# Side-chain substitutions in a nanobody against a YokE-like PH domain protein

The target is a YokE-like PH domain-containing protein from Sphingobacteriaceae, possibly a single domain of it. Its binding site combines helical surfaces with neighboring loops.

Target sequence: MEEANLKARIKRNMLDILSGKSFRDETSEIIKHLNKSDANAFVGIQREDGIYTIIGAEKIYYMTPLMTKGDMPIGEFLSVLTKNAMTLGKTSTYEFVKISENNTVWVMNAETMNALWNTMLLLDCVSKSC

The binder is a 119-residue nanobody (VHH), whose binding loops are CDR1, CDR2 and CDR3.

Starting sequence: EVQLVESGGGLVQPGGSLRLSCAASGFTFSRSFMSWVRQAPGKGLEWVATIAPNSGETDYVDSVKGRFTISRDNAKKSLYLQMNSLRAEDTAVYYCAKDYPFLNDYDYRGQGTLVTVSS

Predicted complex (target, then binder):
């Protein structure tokens, strides 16, 4: 898929509008920093205290509330989100999703997480030719 | 363009059964959460059931557990709701919705199919 078309499709997921001042893109310091290490990061969210969840072409990159950095393949994170959603149900607001026994990843709120989901699903489908 | 078309509604006696169907197009059905939501006369939307994409895990509002079963056929891009032991309070317009992992407004839903449970 051409990069310009992919970026337009990502913008239509409305992450920027839904996450507001927490929105981060390629002009943001956190994404510039990650890309120094070839993360190929595009968009994401960062809270005022510095924790973040940033989406790259093949992985998500995160900083947890315990200040632990990590990354995970997009397909694996989509599975984690699915398990969290089915376990906790639709009636709860979620600021964090559990990725392991001791780690949680910031998703801000349900609407922002759904926008992150759509963005990750788009990127995962590009790699798998959905 | 997301399109969702529900069918199978009708008039049924209490204790009866109905099977709703939904034909989906315009998105990758097999990768989407899918839900049934309903709207009783004069009420807001109520979430009824959800089925996850991969594993096909399901969840239901408490009032329908044990009576309703959501299922999907990814090859046919179709969603189903089997409704057994129907009660008067199940009377509603039922909508098929393209869904998300978490709470949302169900903006991607069809025009609905009316289920009336009455003696």

Numbering runs sequentially along each chain and follows no antibody scheme. None of these binders has been made or assayed; all structures and binding effects are predictions.

## Arg31Ile

This candidate is predicted to bind more weakly than the starting design. In CDR1, Arg31 lies against target Leu121 and forms a salt bridge with target Asp124. Isoleucine has no charge to offer that acid, which may explain the loss, although the variant cannot be placed reliably on the target. Arg31 stays.

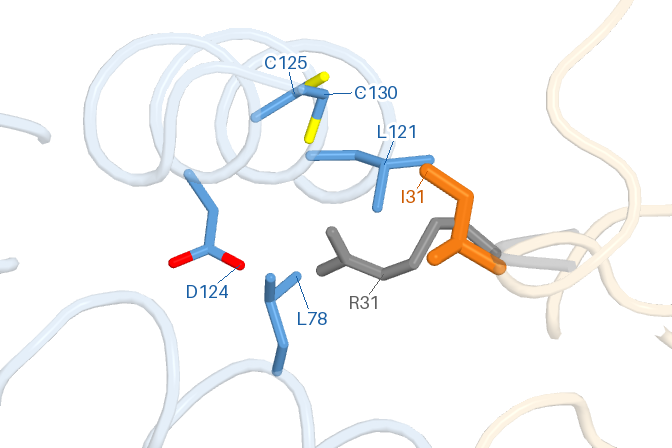
Arg31Ile near target Leu121 and Asp124, with the old side chain in gray, the new one in orange and target residues in blue. Only one of the repeated predictions is pictured each time, with dashes for its possible hydrogen bonds; a bond that most other predictions lack is treated as absent in the text.

## Arg31Lys/Phe33Tyr

Predicted affinity is far lower than for the starting design. Phe33 of CDR1 nestles among target Thr82, Ala85, Met86 and Trp117. Tyrosine brings a hydroxyl to this largely nonpolar patch, while lysine keeps the charge at position 31 but shortens its reach. The binding mode is uncertain, and either substitution could be responsible. Neither is kept.

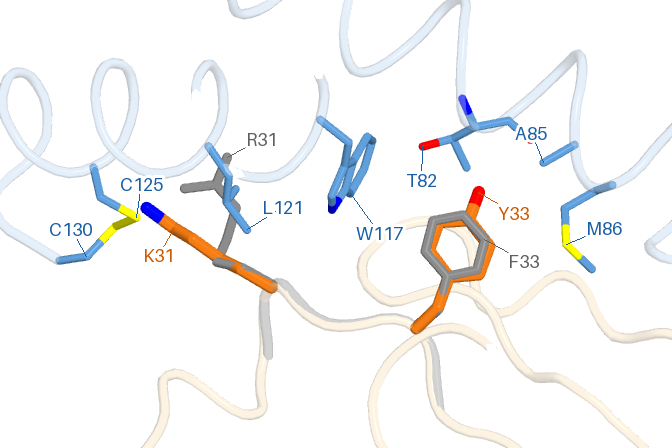
Arg31Lys/Phe33Tyr overlaid on the earlier pose, with target Thr82, Met86, Trp117 and Leu121.

## Thr28Ile/Tyr100Asn

These substitutions in CDR1 and CDR3 are predicted to disfavor binding. Thr28 has no consistent partner, whereas Tyr100 rests against target Asn114 and Asn118 and makes a backbone hydrogen bond with target Lys90. Asparagine may preserve that arrangement poorly, but no dependable structure emerges and the two effects cannot be separated. Both substitutions are dropped.

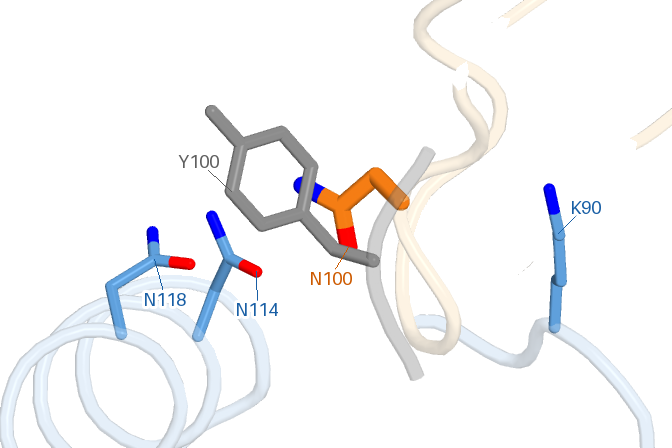
Tyr100Asn beside target Lys90, Asn114 and Asn118.

## Asp59Phe/Asp99Trp

The complex is expected to be much looser than with the starting design. Asp59 of CDR2 only grazes target Met86 and Gly89, but Asp99 of CDR3 forms a salt bridge with target Lys90. Tryptophan removes that charge and adds considerable bulk. This is a plausible cause, though the geometry is unresolved and Phe59 may contribute. The pair is rejected.

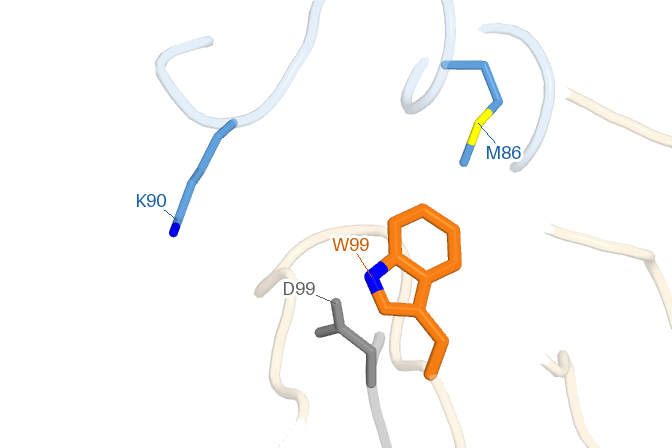
Asp99Trp beside target Met86 and Lys90.

## Tyr100Arg

This substitution sharply weakens predicted affinity and is discarded. Where Tyr100 meets target Asn114 and Asn118, arginine would introduce a positive charge not far from target Lys90. Repulsion is one possible reason, but the new contacts are too uncertain to confirm it.

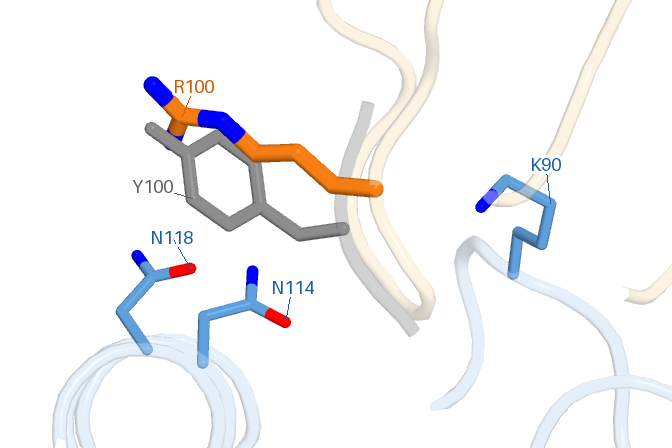
Tyr100Arg with target Lys90, Asn114 and Asn118.

## Glu57Arg/Asp99Gly

The computed outcome is a greatly destabilized complex. Glu57 of CDR2 lies against target Met86, and arginine reverses its charge. Gly99 cannot form the salt bridge to target Lys90 and may make CDR3 more flexible. No reliable arrangement is found, and neither substitution can be blamed alone. The starting design stands.

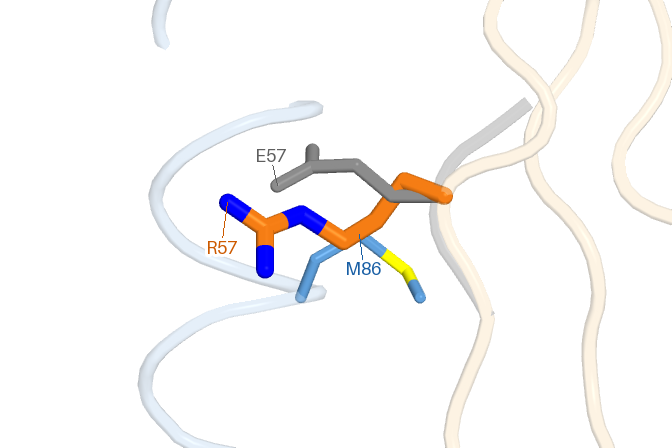
Glu57Arg overlaid on the earlier pose, beside target Met86.

## Asp59Leu

This candidate is modelled as an improved binder. Aspartate only brushes target Met86 and Gly89, whereas leucine packs against Met86. Pairing a nonpolar side chain with methionine probably buries hydrophobic surface without the cost of stripping water from a carboxylate. The candidate becomes the best design so far.

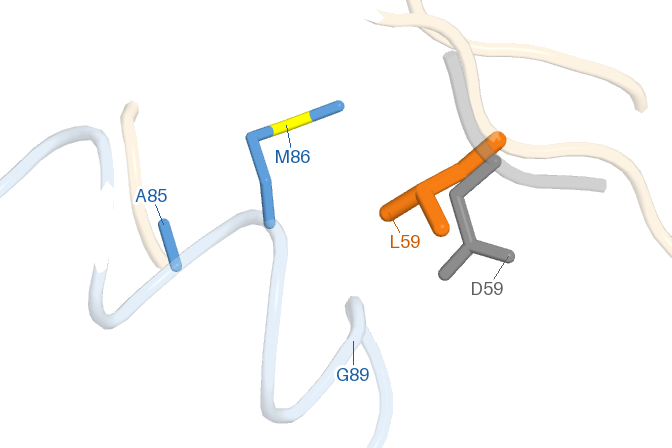
Asp59Leu near target Ala85, Met86 and Gly89.

## Asp99Glu

Computed affinity is far lower than for the best design so far. Glutamate retains the charge with which Asp99 engages target Lys90, yet the variant has no well-defined placement. The side chains differ by just one methylene group, suggesting that the position of the carboxylate matters and that charge alone is insufficient. Asp99 is retained.

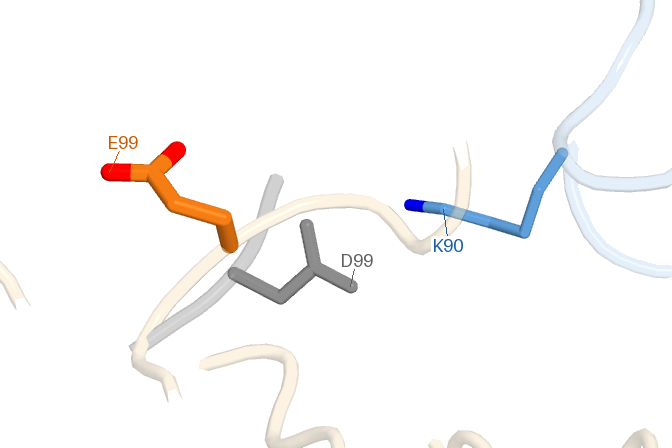
Asp99Glu overlaid on the earlier pose, beside target Lys90.

## Pro101Phe

This CDR3 substitution is predicted to disfavor binding strongly. Pro101 fits against target Met113 and Trp117, and its ring restricts the loop backbone. Phenylalanine is also nonpolar, but is larger and lacks that restraint. Its contacts cannot be assigned, so crowding and altered loop shape remain possibilities only. Proline stays.

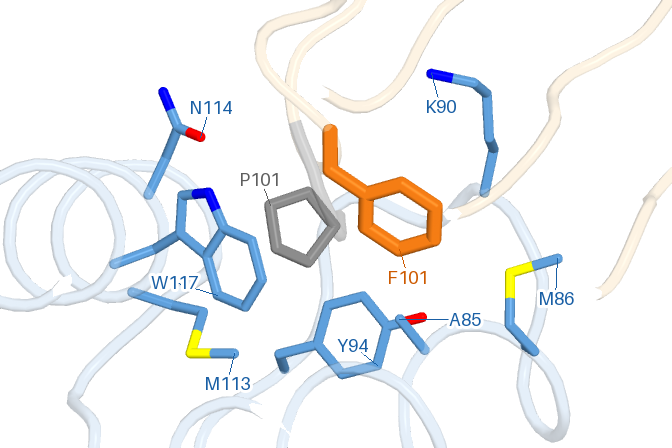
Pro101Phe among target Tyr94, Met113, Asn114 and Trp117.

## Asn54Asp/Leu103Asp

The complex bearing this pair is expected to be tighter. In the best design so far, Leu103 of CDR3 merely skims target Lys90, Ser92, Ala110 and Asn114. Asp103 makes a backbone hydrogen bond with Asn114, although binder Phe102 loses its contact with target Tyr94. Position 54 in CDR2 has no steady partner before or after.

An acid may suit the polar surroundings of target Lys90 better than leucine does, but the gain cannot be assigned to either substitution. Both are carried forward with Leu59.

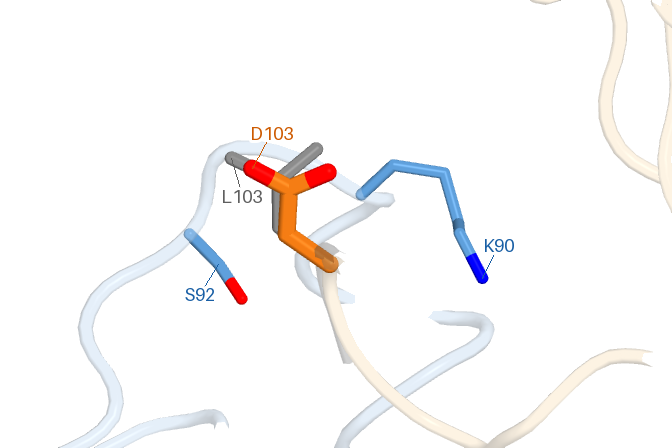
Leu103Asp beside target Lys90 and Ser92.

## Pro101Phe with Asp54 and Asp103 present

Here too, phenylalanine greatly weakens predicted affinity and is rejected. Pro101 touches target Trp117 in this background, while the variant again lacks a trustworthy structure. The repeated result supports a need for proline's compactness or rigidity.

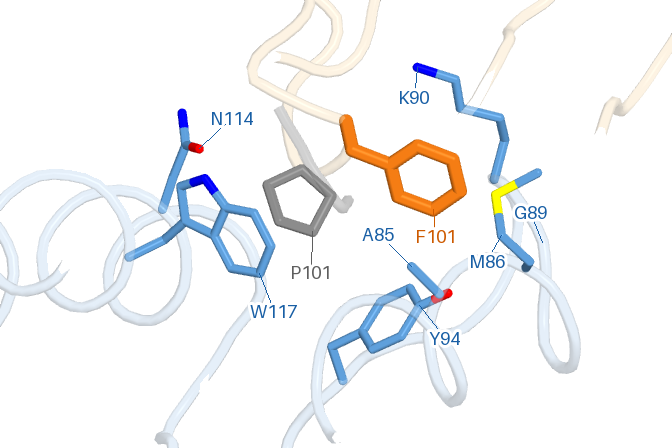
Pro101Phe with target Met86, Lys90, Tyr94 and Trp117.

## Tyr100Phe

The predicted result is a much less stable complex, so the substitution is not kept. Phenylalanine still meets target Asn114 and Asn118, but the backbone hydrogen bond with target Lys90 disappears. Binder Phe33 and Leu59 lose contact with target Ala85 and Met86, respectively, while binder Arg31 gains target Cys130 and binder Phe102 regains target Tyr94. Removing a hydroxyl seems to disturb the wider interface, though the contacts do not reveal how.

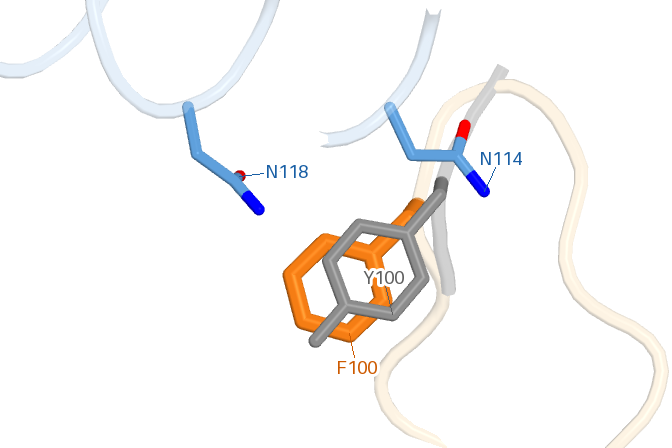
Tyr100Phe beside target Asn114 and Asn118.

## Tyr100Leu

This candidate is predicted to be a stronger binder. Leucine gives up target Asn118 but keeps both the contact with Asn114 and the backbone hydrogen bond with Lys90. Binder Phe102 also recovers target Tyr94. An aromatic ring thus appears unnecessary at position 100, and how the side chain lets the loop settle may matter more. Leu100 joins the best design so far.

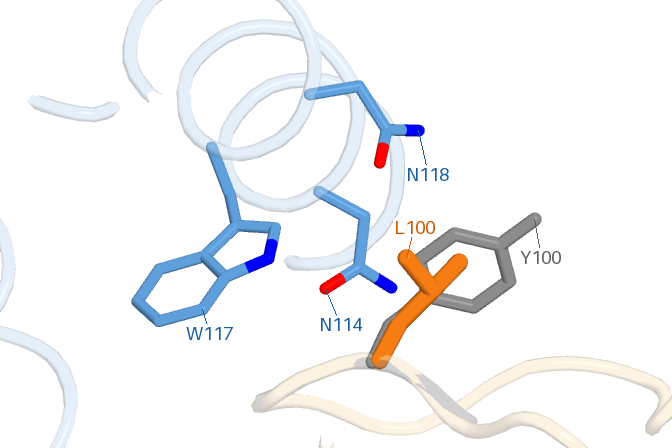
Tyr100Leu near target Asn114, Trp117 and Asn118.

## Phe33Met/Leu100Asp

Modelled affinity falls far below that of the best design so far. Met33 keeps target Thr82 and Ala85 but loses Met86 and Trp117. Asp100 preserves the backbone bond with target Lys90 but no longer packs against Asn114.

Other contacts rearrange: binder Trp47 parts from target Lys90, binder Pro101 trades target Met113 for Leu81, and binder Arg31 approaches the like charge of target Lys128. Poorer nonpolar packing at either substituted position could explain the result. Neither substitution is kept.

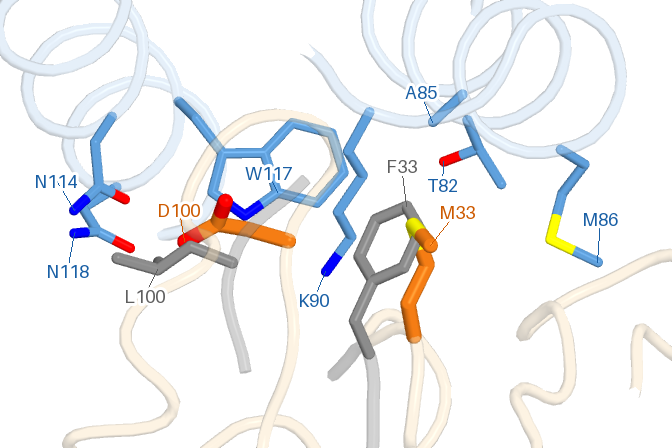
Phe33Met/Leu100Asp with target Thr82, Met86, Lys90, Asn114 and Trp117.

## Thr50Trp

Tryptophan at this CDR2 position is computed to disfavor binding severely. Thr50 lightly touches target Met86 and Lys90. With Trp50 the nanobody shifts, the indole meets target Glu29 and His33, and binder Phe33 loses target Ala85 and Met86. The original arrangement probably lacks room for so large a ring. Thr50 stays.

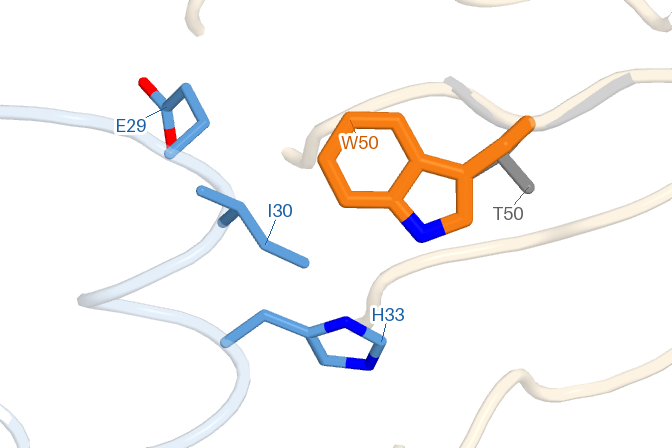
Thr50Trp near target Glu29, Ile30 and His33, with the earlier binder overlaid on the candidate's pose.

## Phe102Met/Asp103Glu

This complex is predicted to be tighter than with the best design so far. Phe102 contacts target Ala85, Tyr94, Val97, Ala110 and Met113. Methionine gives up Ala85 and Val97, reaches Thr93 and adds a backbone hydrogen bond with Lys90. Both substituted positions keep their backbone bonds with target Asn114, and binder Leu59 gains target Gly89.

A flexible nonpolar side chain may let the backbone approach more favorably, although the longer acid at position 103 could also contribute. Both substitutions are kept.

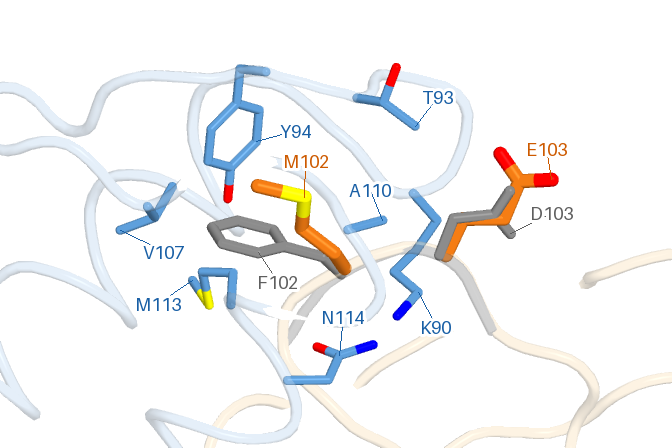
Phe102Met/Asp103Glu among target Lys90, Thr93, Tyr94, Met113 and Asn114.

## The resulting design

The best design overall carries Asn54Asp/Asp59Leu/Tyr100Leu/Phe102Met/Leu103Glu. It is predicted to bind far better than the start, and its interface is modelled with confidence.

Final sequence: EVQLVESGGGLVQPGGSLRLSCAASGFTFSRSFMSWVRQAPGKGLEWVATIAPDSGETLYVDSVKGRFTISRDNAKKSLYLQMNSLRAEDTAVYYCAKDLPMENDYDYRGQGTLVTVSS

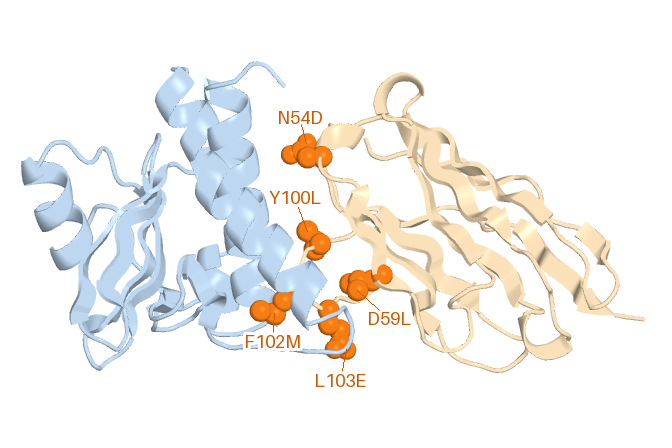
The whole final complex, with the target in pale blue, the binder in pale orange and side chains that differ from the start as orange spheres.

## What this target asks of a binder

The predictions favor nonpolar cover for the target's helical patch. Binder Phe33 spans target Met86 and Trp117, Ala52 and Leu59 add packing on Met86, and compact Pro101 meets Met113 and Trp117. Alongside this patch, they favor binder Arg31 opposite target Asp124 and the short acid Asp99 opposite target Lys90.

CDR3 supplies backbone hydrogen bonds with target Lys90 and Asn114. The preferred side chains there are aliphatic Leu100 and, as a pair, flexible Met102 with acidic Glu103.

The predictions argue against bulky aromatics at binder positions 50 and 101, arginine or phenylalanine at 100, and isoleucine at 31. Replacements for Phe33 fare poorly too, though only paired substitutions are examined. Even conservative changes deserve caution, since Asp99Glu and Tyr100Phe each carry a large predicted cost.